# Reading a minibinder interface on a Paenibacillus HTH protein

The target is an HTH AraC/XylS-type domain-containing protein from Paenibacillus, possibly just one domain of it. The starting design is a 91-residue minibinder.

Target sequence: MYDLLQRIWGHSGPNYDPWVTAELLFSFCLEIKKQLAADNERANAAVTGVDRYPHSVVYRATRFLQDHLQRNLTVTELAAHVGYSPKQLTRLFRESLGTTPLQYMQRIRLQTAASLLEQQPSMAIRQAAAHVGMEPVYFTRLFRRLFGVTPSDFANGKKG

Starting design: SNPPPDRGDLFQDFVKDLMKAYDKSQKEPSPKKGIKNLAKSVKKDMDKHIKNIKKLEKKYSKDKEKGKFIKDYKKEKMKEYGPLKIILQPN

Every structure and binding outcome here is computed; none comes from an experiment.

The binder meets the target with three helices. Helix 1 lays Phe11, Val15, Leu18, Met19 and Tyr22 along the target's N-terminal stretch, around Leu5, Ile8 and Trp9. Helix 2 reaches the target's Ile32 and Leu36. Helix 3 sets Leu84, Ile87 and Leu88 against the target helix bearing Phe26 and Cys29, and the binder's tail hydrogen-bonds to target Lys33.

Each design below changes the binder and is compared with the parent, the best design up to that point.

## Design 1

How does R7Q/F11H/Q12H, in helix 1, compare with the starting design?

Prediction: The two score about the same, so the parent stays. His11 loses the contact Phe11 makes with target Ile8 but hydrogen-bonds to target Ser12. His12 adds a hydrogen bond to the backbone of target Trp9, and Gln7 keeps the contact with target Tyr16. New polar bonds may offset the lost nonpolar packing.

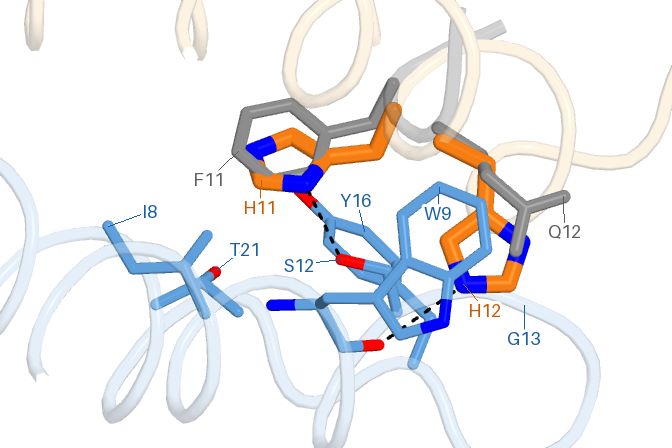
F11H/Q12H beside target Ile8, Trp9, Ser12 and Tyr16, with old side chains gray, new ones orange and target residues blue. In every panel, a dashed line is a polar contact in that particular model; the text counts only contacts that most of the models share.

## Design 2

What does I87V/L88F do at the end of helix 3?

Prediction: Predicted affinity is essentially unchanged, and the parent is kept. The shorter Val87 holds the target's Cys29, Leu30 and Lys33 but no longer reaches Phe26 or Leu97. Phe88 meets target Cys29 and Ile32, just as leucine does, so its extra bulk finds no new partner.

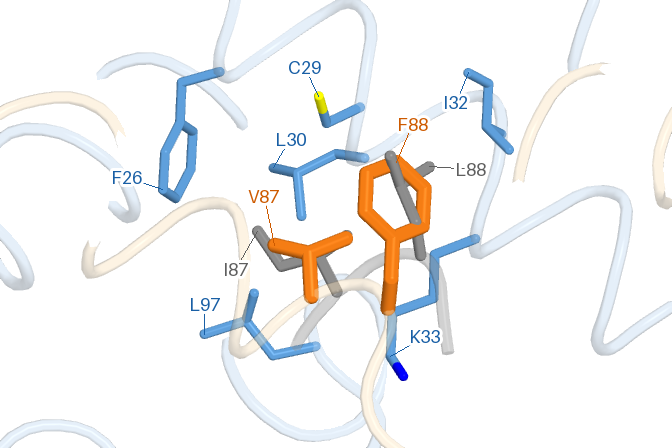
I87V/L88F with target Phe26, Cys29, Leu30 and Ile32.

## Design 3

How does K36E/P83I/I86V, spanning helices 2 and 3, fare?

Prediction: It is superior by the score and becomes the parent. Ile83 adds target Gln66 to proline's contact with Ile108. Val86 also picks up target Ile108, while Glu36 rests on target Leu36 as lysine does. Binder Ile87 gains target Tyr104, although binder Tyr81 leaves target Leu25.

Replacing a proline restores a backbone hydrogen-bond donor and may help helix 3 settle, but no single change can be credited.

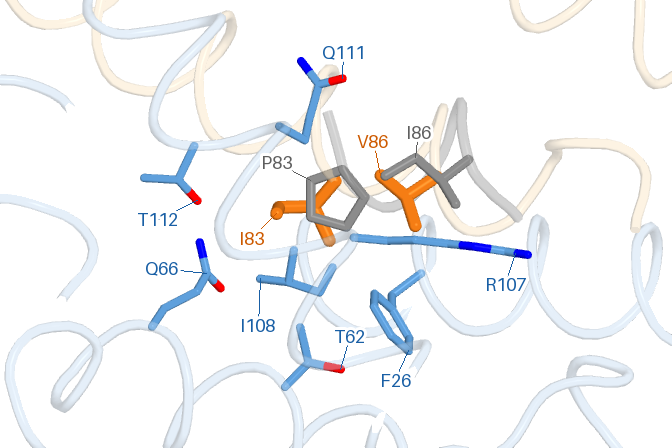
P83I/I86V with target Gln66, Arg107, Ile108 and Gln111.

## Design 4

What follows from R7E/Q89M, near opposite ends of the binder?

Prediction: The design scores level with the parent and is not carried forward. Glu7 loses arginine's packing on target Tyr16. Met89 keeps the backbone hydrogen bond to target Lys33 and packs against the target's Gln111, Leu146 and Phe147. A loss at one end may cancel a gain at the other.

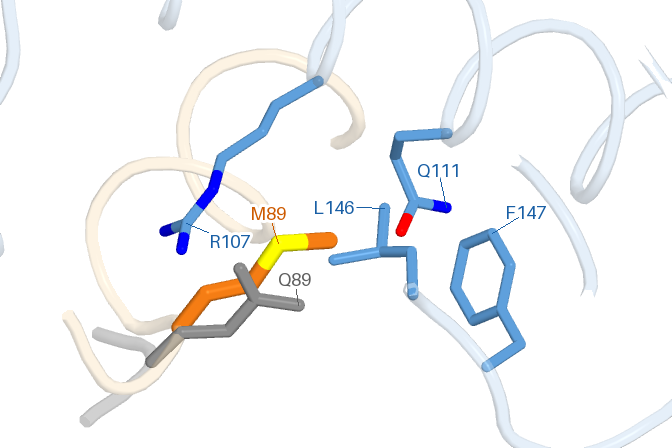
Q89M with target Gln111, Leu146 and Phe147.

## Design 5

What is the effect of Q12K/E36F, in helices 1 and 2?

Prediction: Predicted affinity is far lower, and the changes are dropped. In the parent, Gln12 lies against the target's Trp9, Ser12 and Gly13, and Glu36 against its Leu36. The variant has no reliable modelled placement, so contacts cannot show whether the new charge, the new ring or both are responsible.

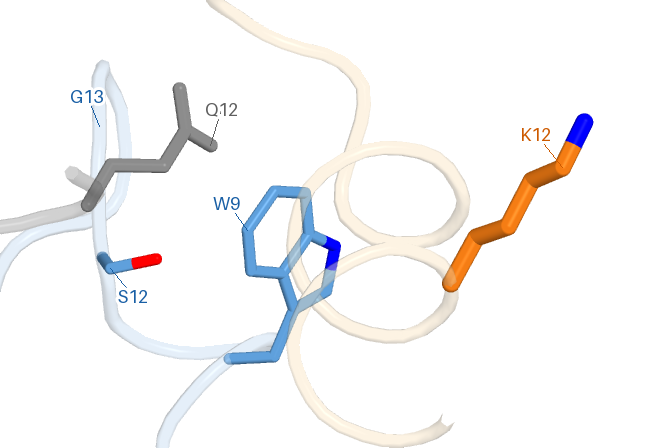
Q12K, laid onto the parent's pose, with target Trp9, Ser12 and Gly13.

## Design 6

How does L18Q, alone in helix 1, affect the complex?

Prediction: It is predicted to destabilize the complex severely, and the parent stands. Leu18 packs against target Leu5, whereas the glutamine variant cannot be positioned with confidence. A polar amide probably suits this nonpolar spot poorly, and it may also disturb the binder's own packing.

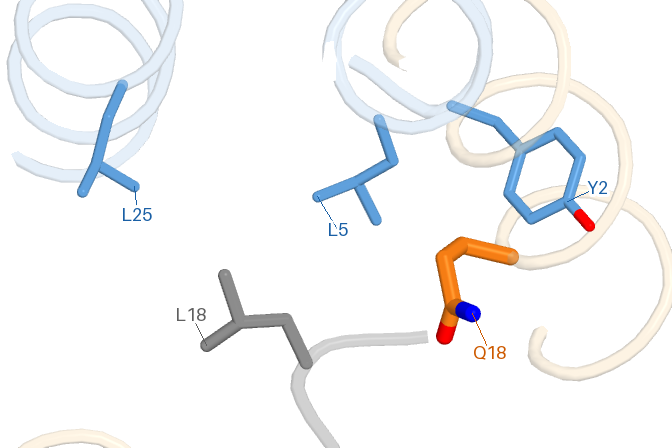
L18Q, laid onto the parent's pose, with target Tyr2, Leu5 and Leu25.

## Design 7

Where does I35W/Y73W/L88M, in helices 2 and 3, stand?

Prediction: It scores below the parent and is set aside. Trp35 reaches target Met1 but gives up isoleucine's contact with target Ile32. Trp73 hydrogen-bonds to target Tyr16, while binder Lys77 loses its bond to that residue. Met88 keeps leucine's partners, but binder Val86 and Ile87 lose target Ile108 and Cys29, respectively. The large rings may shift the fit, though no change is isolated.

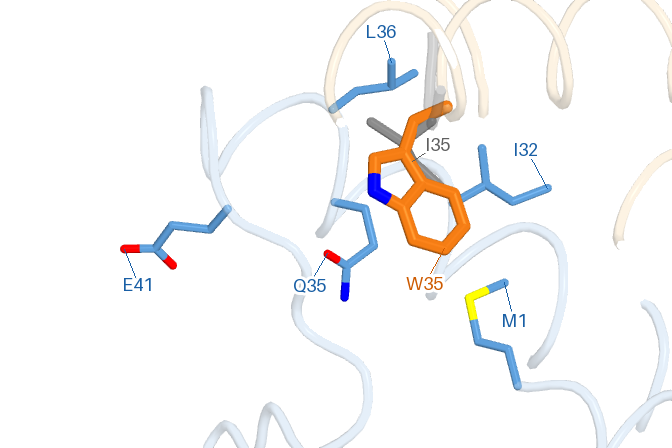
I35W with target Met1, Ile32, Gln35 and Leu36.

## Design 8

What does N52D/I87L, in helices 2 and 3, bring?

Prediction: There is no clear difference by the score, so the parent remains. Neither asparagine nor aspartate at position 52 makes lasting contact with the target. Leu87 retains the target's Phe26, Cys29 and Leu30 while losing Leu97 and Tyr104, suggesting that those last contacts are dispensable.

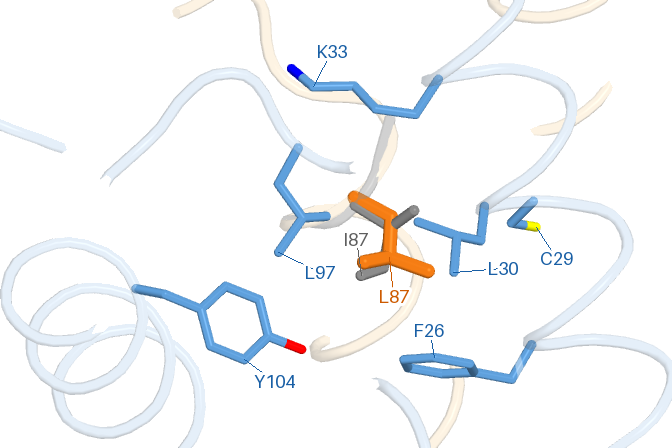
I87L with target Phe26, Cys29, Leu30, Leu97 and Tyr104.

## Design 9

How does M78L/G82S, within helix 3, compare?

Prediction: The pair is expected to enhance affinity, and this design becomes the parent. Leu78 keeps methionine's contact with target Gln119 but loses Glu118. Gly82 only grazes target Gln111 and Ser115; Ser82 also brushes Gln66, Ile108 and Thr112.

Elsewhere, binder Lys54 hydrogen-bonds to target Gln119, and binder Glu76 and Lys79 form salt bridges with target Arg63 and Asp67, respectively. Serine is less flexible than glycine and may steady the helix, but the two changes are not tested separately.

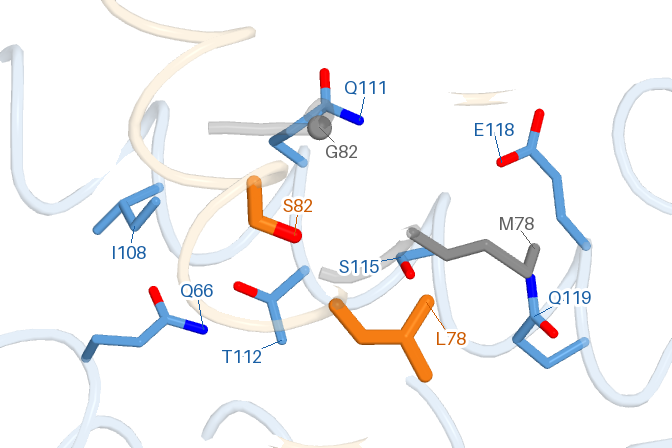
M78L/G82S with target Gln111, Ser115, Glu118 and Gln119.

## Design 10

What does Q89M do by itself in the binder's tail?

Prediction: Predicted affinity is higher, and Met89 is carried into the new parent. Gln89 hydrogen-bonds to target Gln111 and touches Leu146. Methionine trades that bond for packing on Gln111, Leu146 and Phe147, keeping the backbone bond to target Lys33.

A flexible nonpolar chain plausibly suits this leucine and phenylalanine patch. In design 4, R7E or the different parent may have masked the benefit.

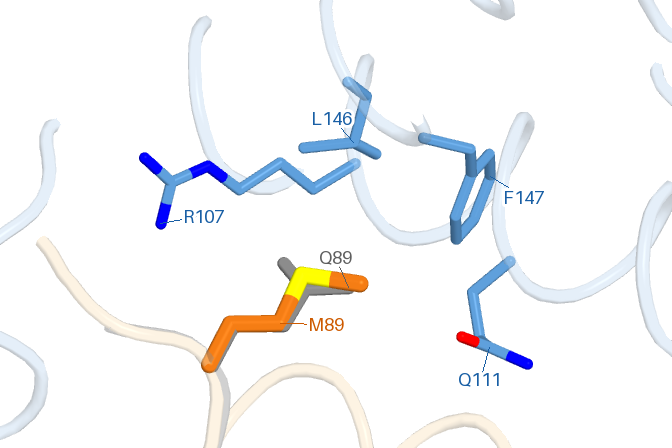
Q89M with target Arg107, Gln111, Leu146 and Phe147.

## Design 11

What happens with Y73F in helix 3?

Prediction: The design and its parent score alike, and Tyr73 is retained. Either ring packs against target Tyr16, so the binder's hydroxyl appears to contribute little.

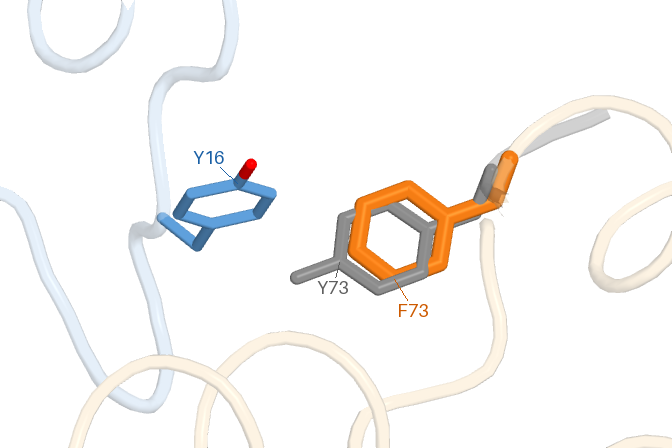
Y73F with target Tyr16.

## Design 12

How does Q12R/S82P/I87L, across helices 1 and 3, fare?

Prediction: It is inferior by the score, leaving the parent in place. Arg12 gains hydrogen bonds to target Ser12 but loses Gly13. Pro82 packs on target Gln111 and Thr112, and Leu87 keeps isoleucine's partners. Binder Glu76 and Ile83 both lose target Arg63.

Since I87L is tolerated in design 8, suspicion falls on the other changes. Proline may distort helix 3, and position 12 may disfavor a positive charge, which would also fit design 5.

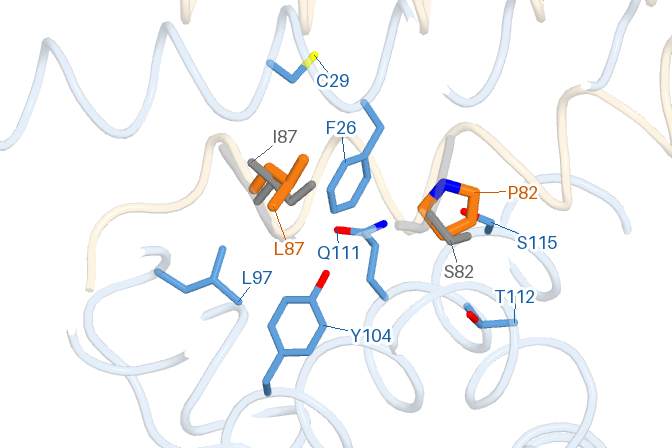
S82P/I87L with target Phe26, Cys29, Gln111 and Thr112.

## Design 13

What comes of A39I/E76M, in helices 2 and 3?

Prediction: Expected affinity holds about steady, and neither change is adopted. Ile39 packs on target Ile32, which alanine only skims. Met76 exchanges the salt bridge with target Arg63 for packing on target Pro18 and Trp19. Added nonpolar contact may make up for the lost charge pair.

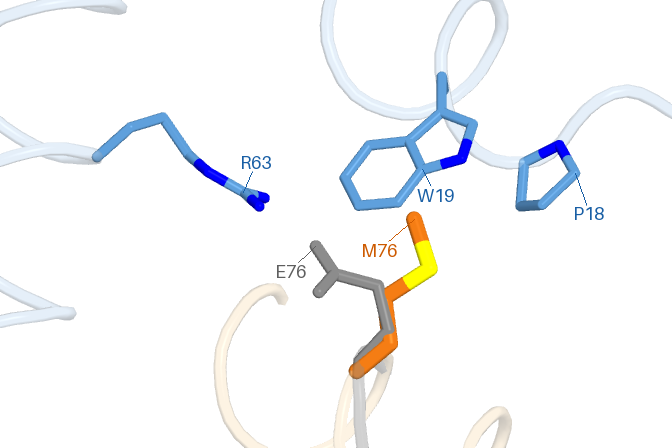
E76M with target Pro18, Trp19 and Arg63.

## Design 14

How does I87F, alone in helix 3, compare with the parent?

Prediction: It scores far below the parent and is discarded. Phe87 still packs on the target's Phe26, Cys29 and Leu30 and adds Lys33 and Tyr104, but its backbone bond to Lys33 disappears. Binder Ile83 loses target Phe26, and the binder's links to target Arg63 and Gln119 from Glu76 and Lys54 also go.

Designs with valine or leucine here can match their parents, so the rigid ring is probably too bulky and displaces the helix.

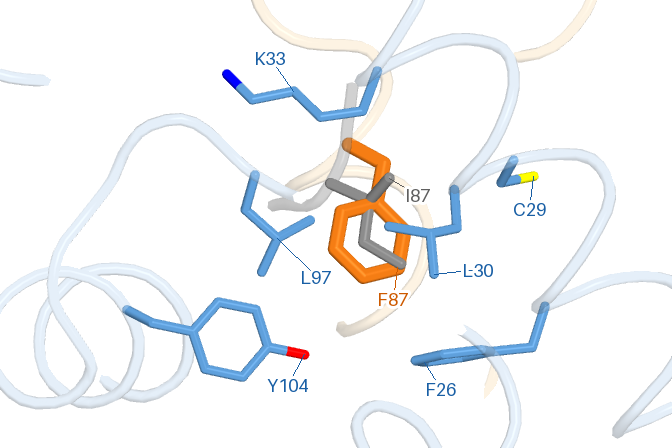
I87F with target Phe26, Cys29, Leu30, Lys33 and Tyr104.

## Design 15

What is the result of R7V/E80H, in helices 1 and 3?

Prediction: The pair is expected to reduce affinity, so the parent is kept. Val7 packs on target Tyr16 as arginine does. His80 keeps glutamate's contact with target Ala22, adds a hydrogen bond to its backbone and reaches target Leu25. These added contacts do not explain the decline.

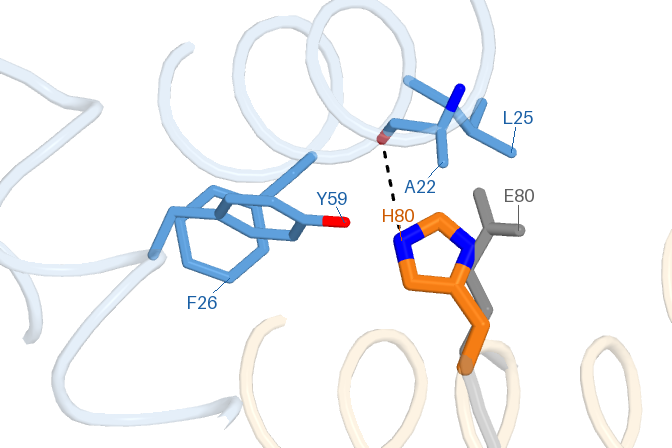
E80H with target Ala22, Leu25 and Phe26.

## Design 16

Where does D23N/E76D, in helices 1 and 3, stand?

Prediction: It is on a par with the parent by the score and does not replace it. Asn23, like aspartate, only brushes target Tyr2. Asp76 preserves the salt bridge with target Arg63, suggesting that either acid can reach it.

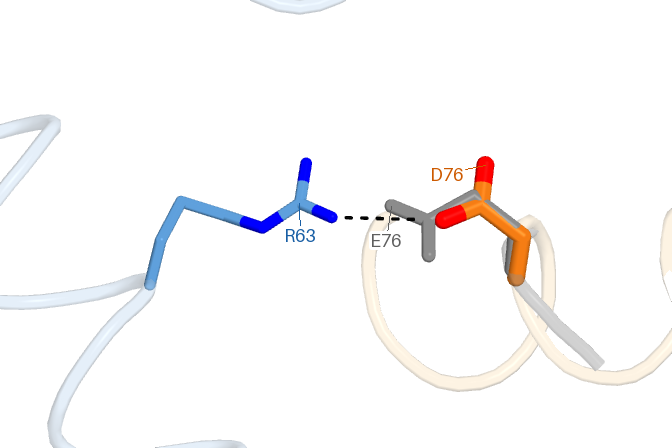
E76D with target Arg63.

## The best design

Design 10 is the best overall, carrying K36E/M78L/G82S/P83I/I86V/Q89M. It scores far above the starting design, and its interface is predicted with confidence.

Final sequence: SNPPPDRGDLFQDFVKDLMKAYDKSQKEPSPKKGIENLAKSVKKDMDKHIKNIKKLEKKYSKDKEKGKFIKDYKKEKLKEYSILKVILMPN

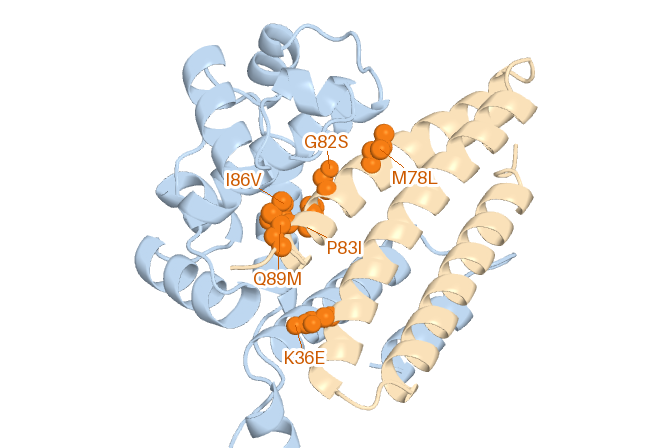
The final complex, with the target pale blue, the binder pale orange and side chains that differ from the start as orange spheres.

## What this target wants from a binder

The predictions favor nonpolar side chains that fit closely. In binder helix 1, keep Leu18 against target Leu5, with Val15 and Met19 covering target Trp9. In helix 3, keep Leu84 and a moderately sized aliphatic residue at position 87 against the target's Phe26 and Cys29. In the tail, methionine at position 89 suits the target's Leu146 and Phe147.

The predictions also favor Leu78 with Ser82, and Ile83 with Val86 and Glu36, though only as groups. Binder position 73 accepts tyrosine or phenylalanine, and position 76 appears flexible in what it tolerates.

The clearest things to avoid are glutamine at binder position 18 and phenylalanine at 87. Combined changes also argue for caution with a positive charge at 12, phenylalanine at 36, proline at 82, tryptophans at 35 and 73, and Val7 paired with His80. Extra contacts alone do not guarantee higher predicted affinity.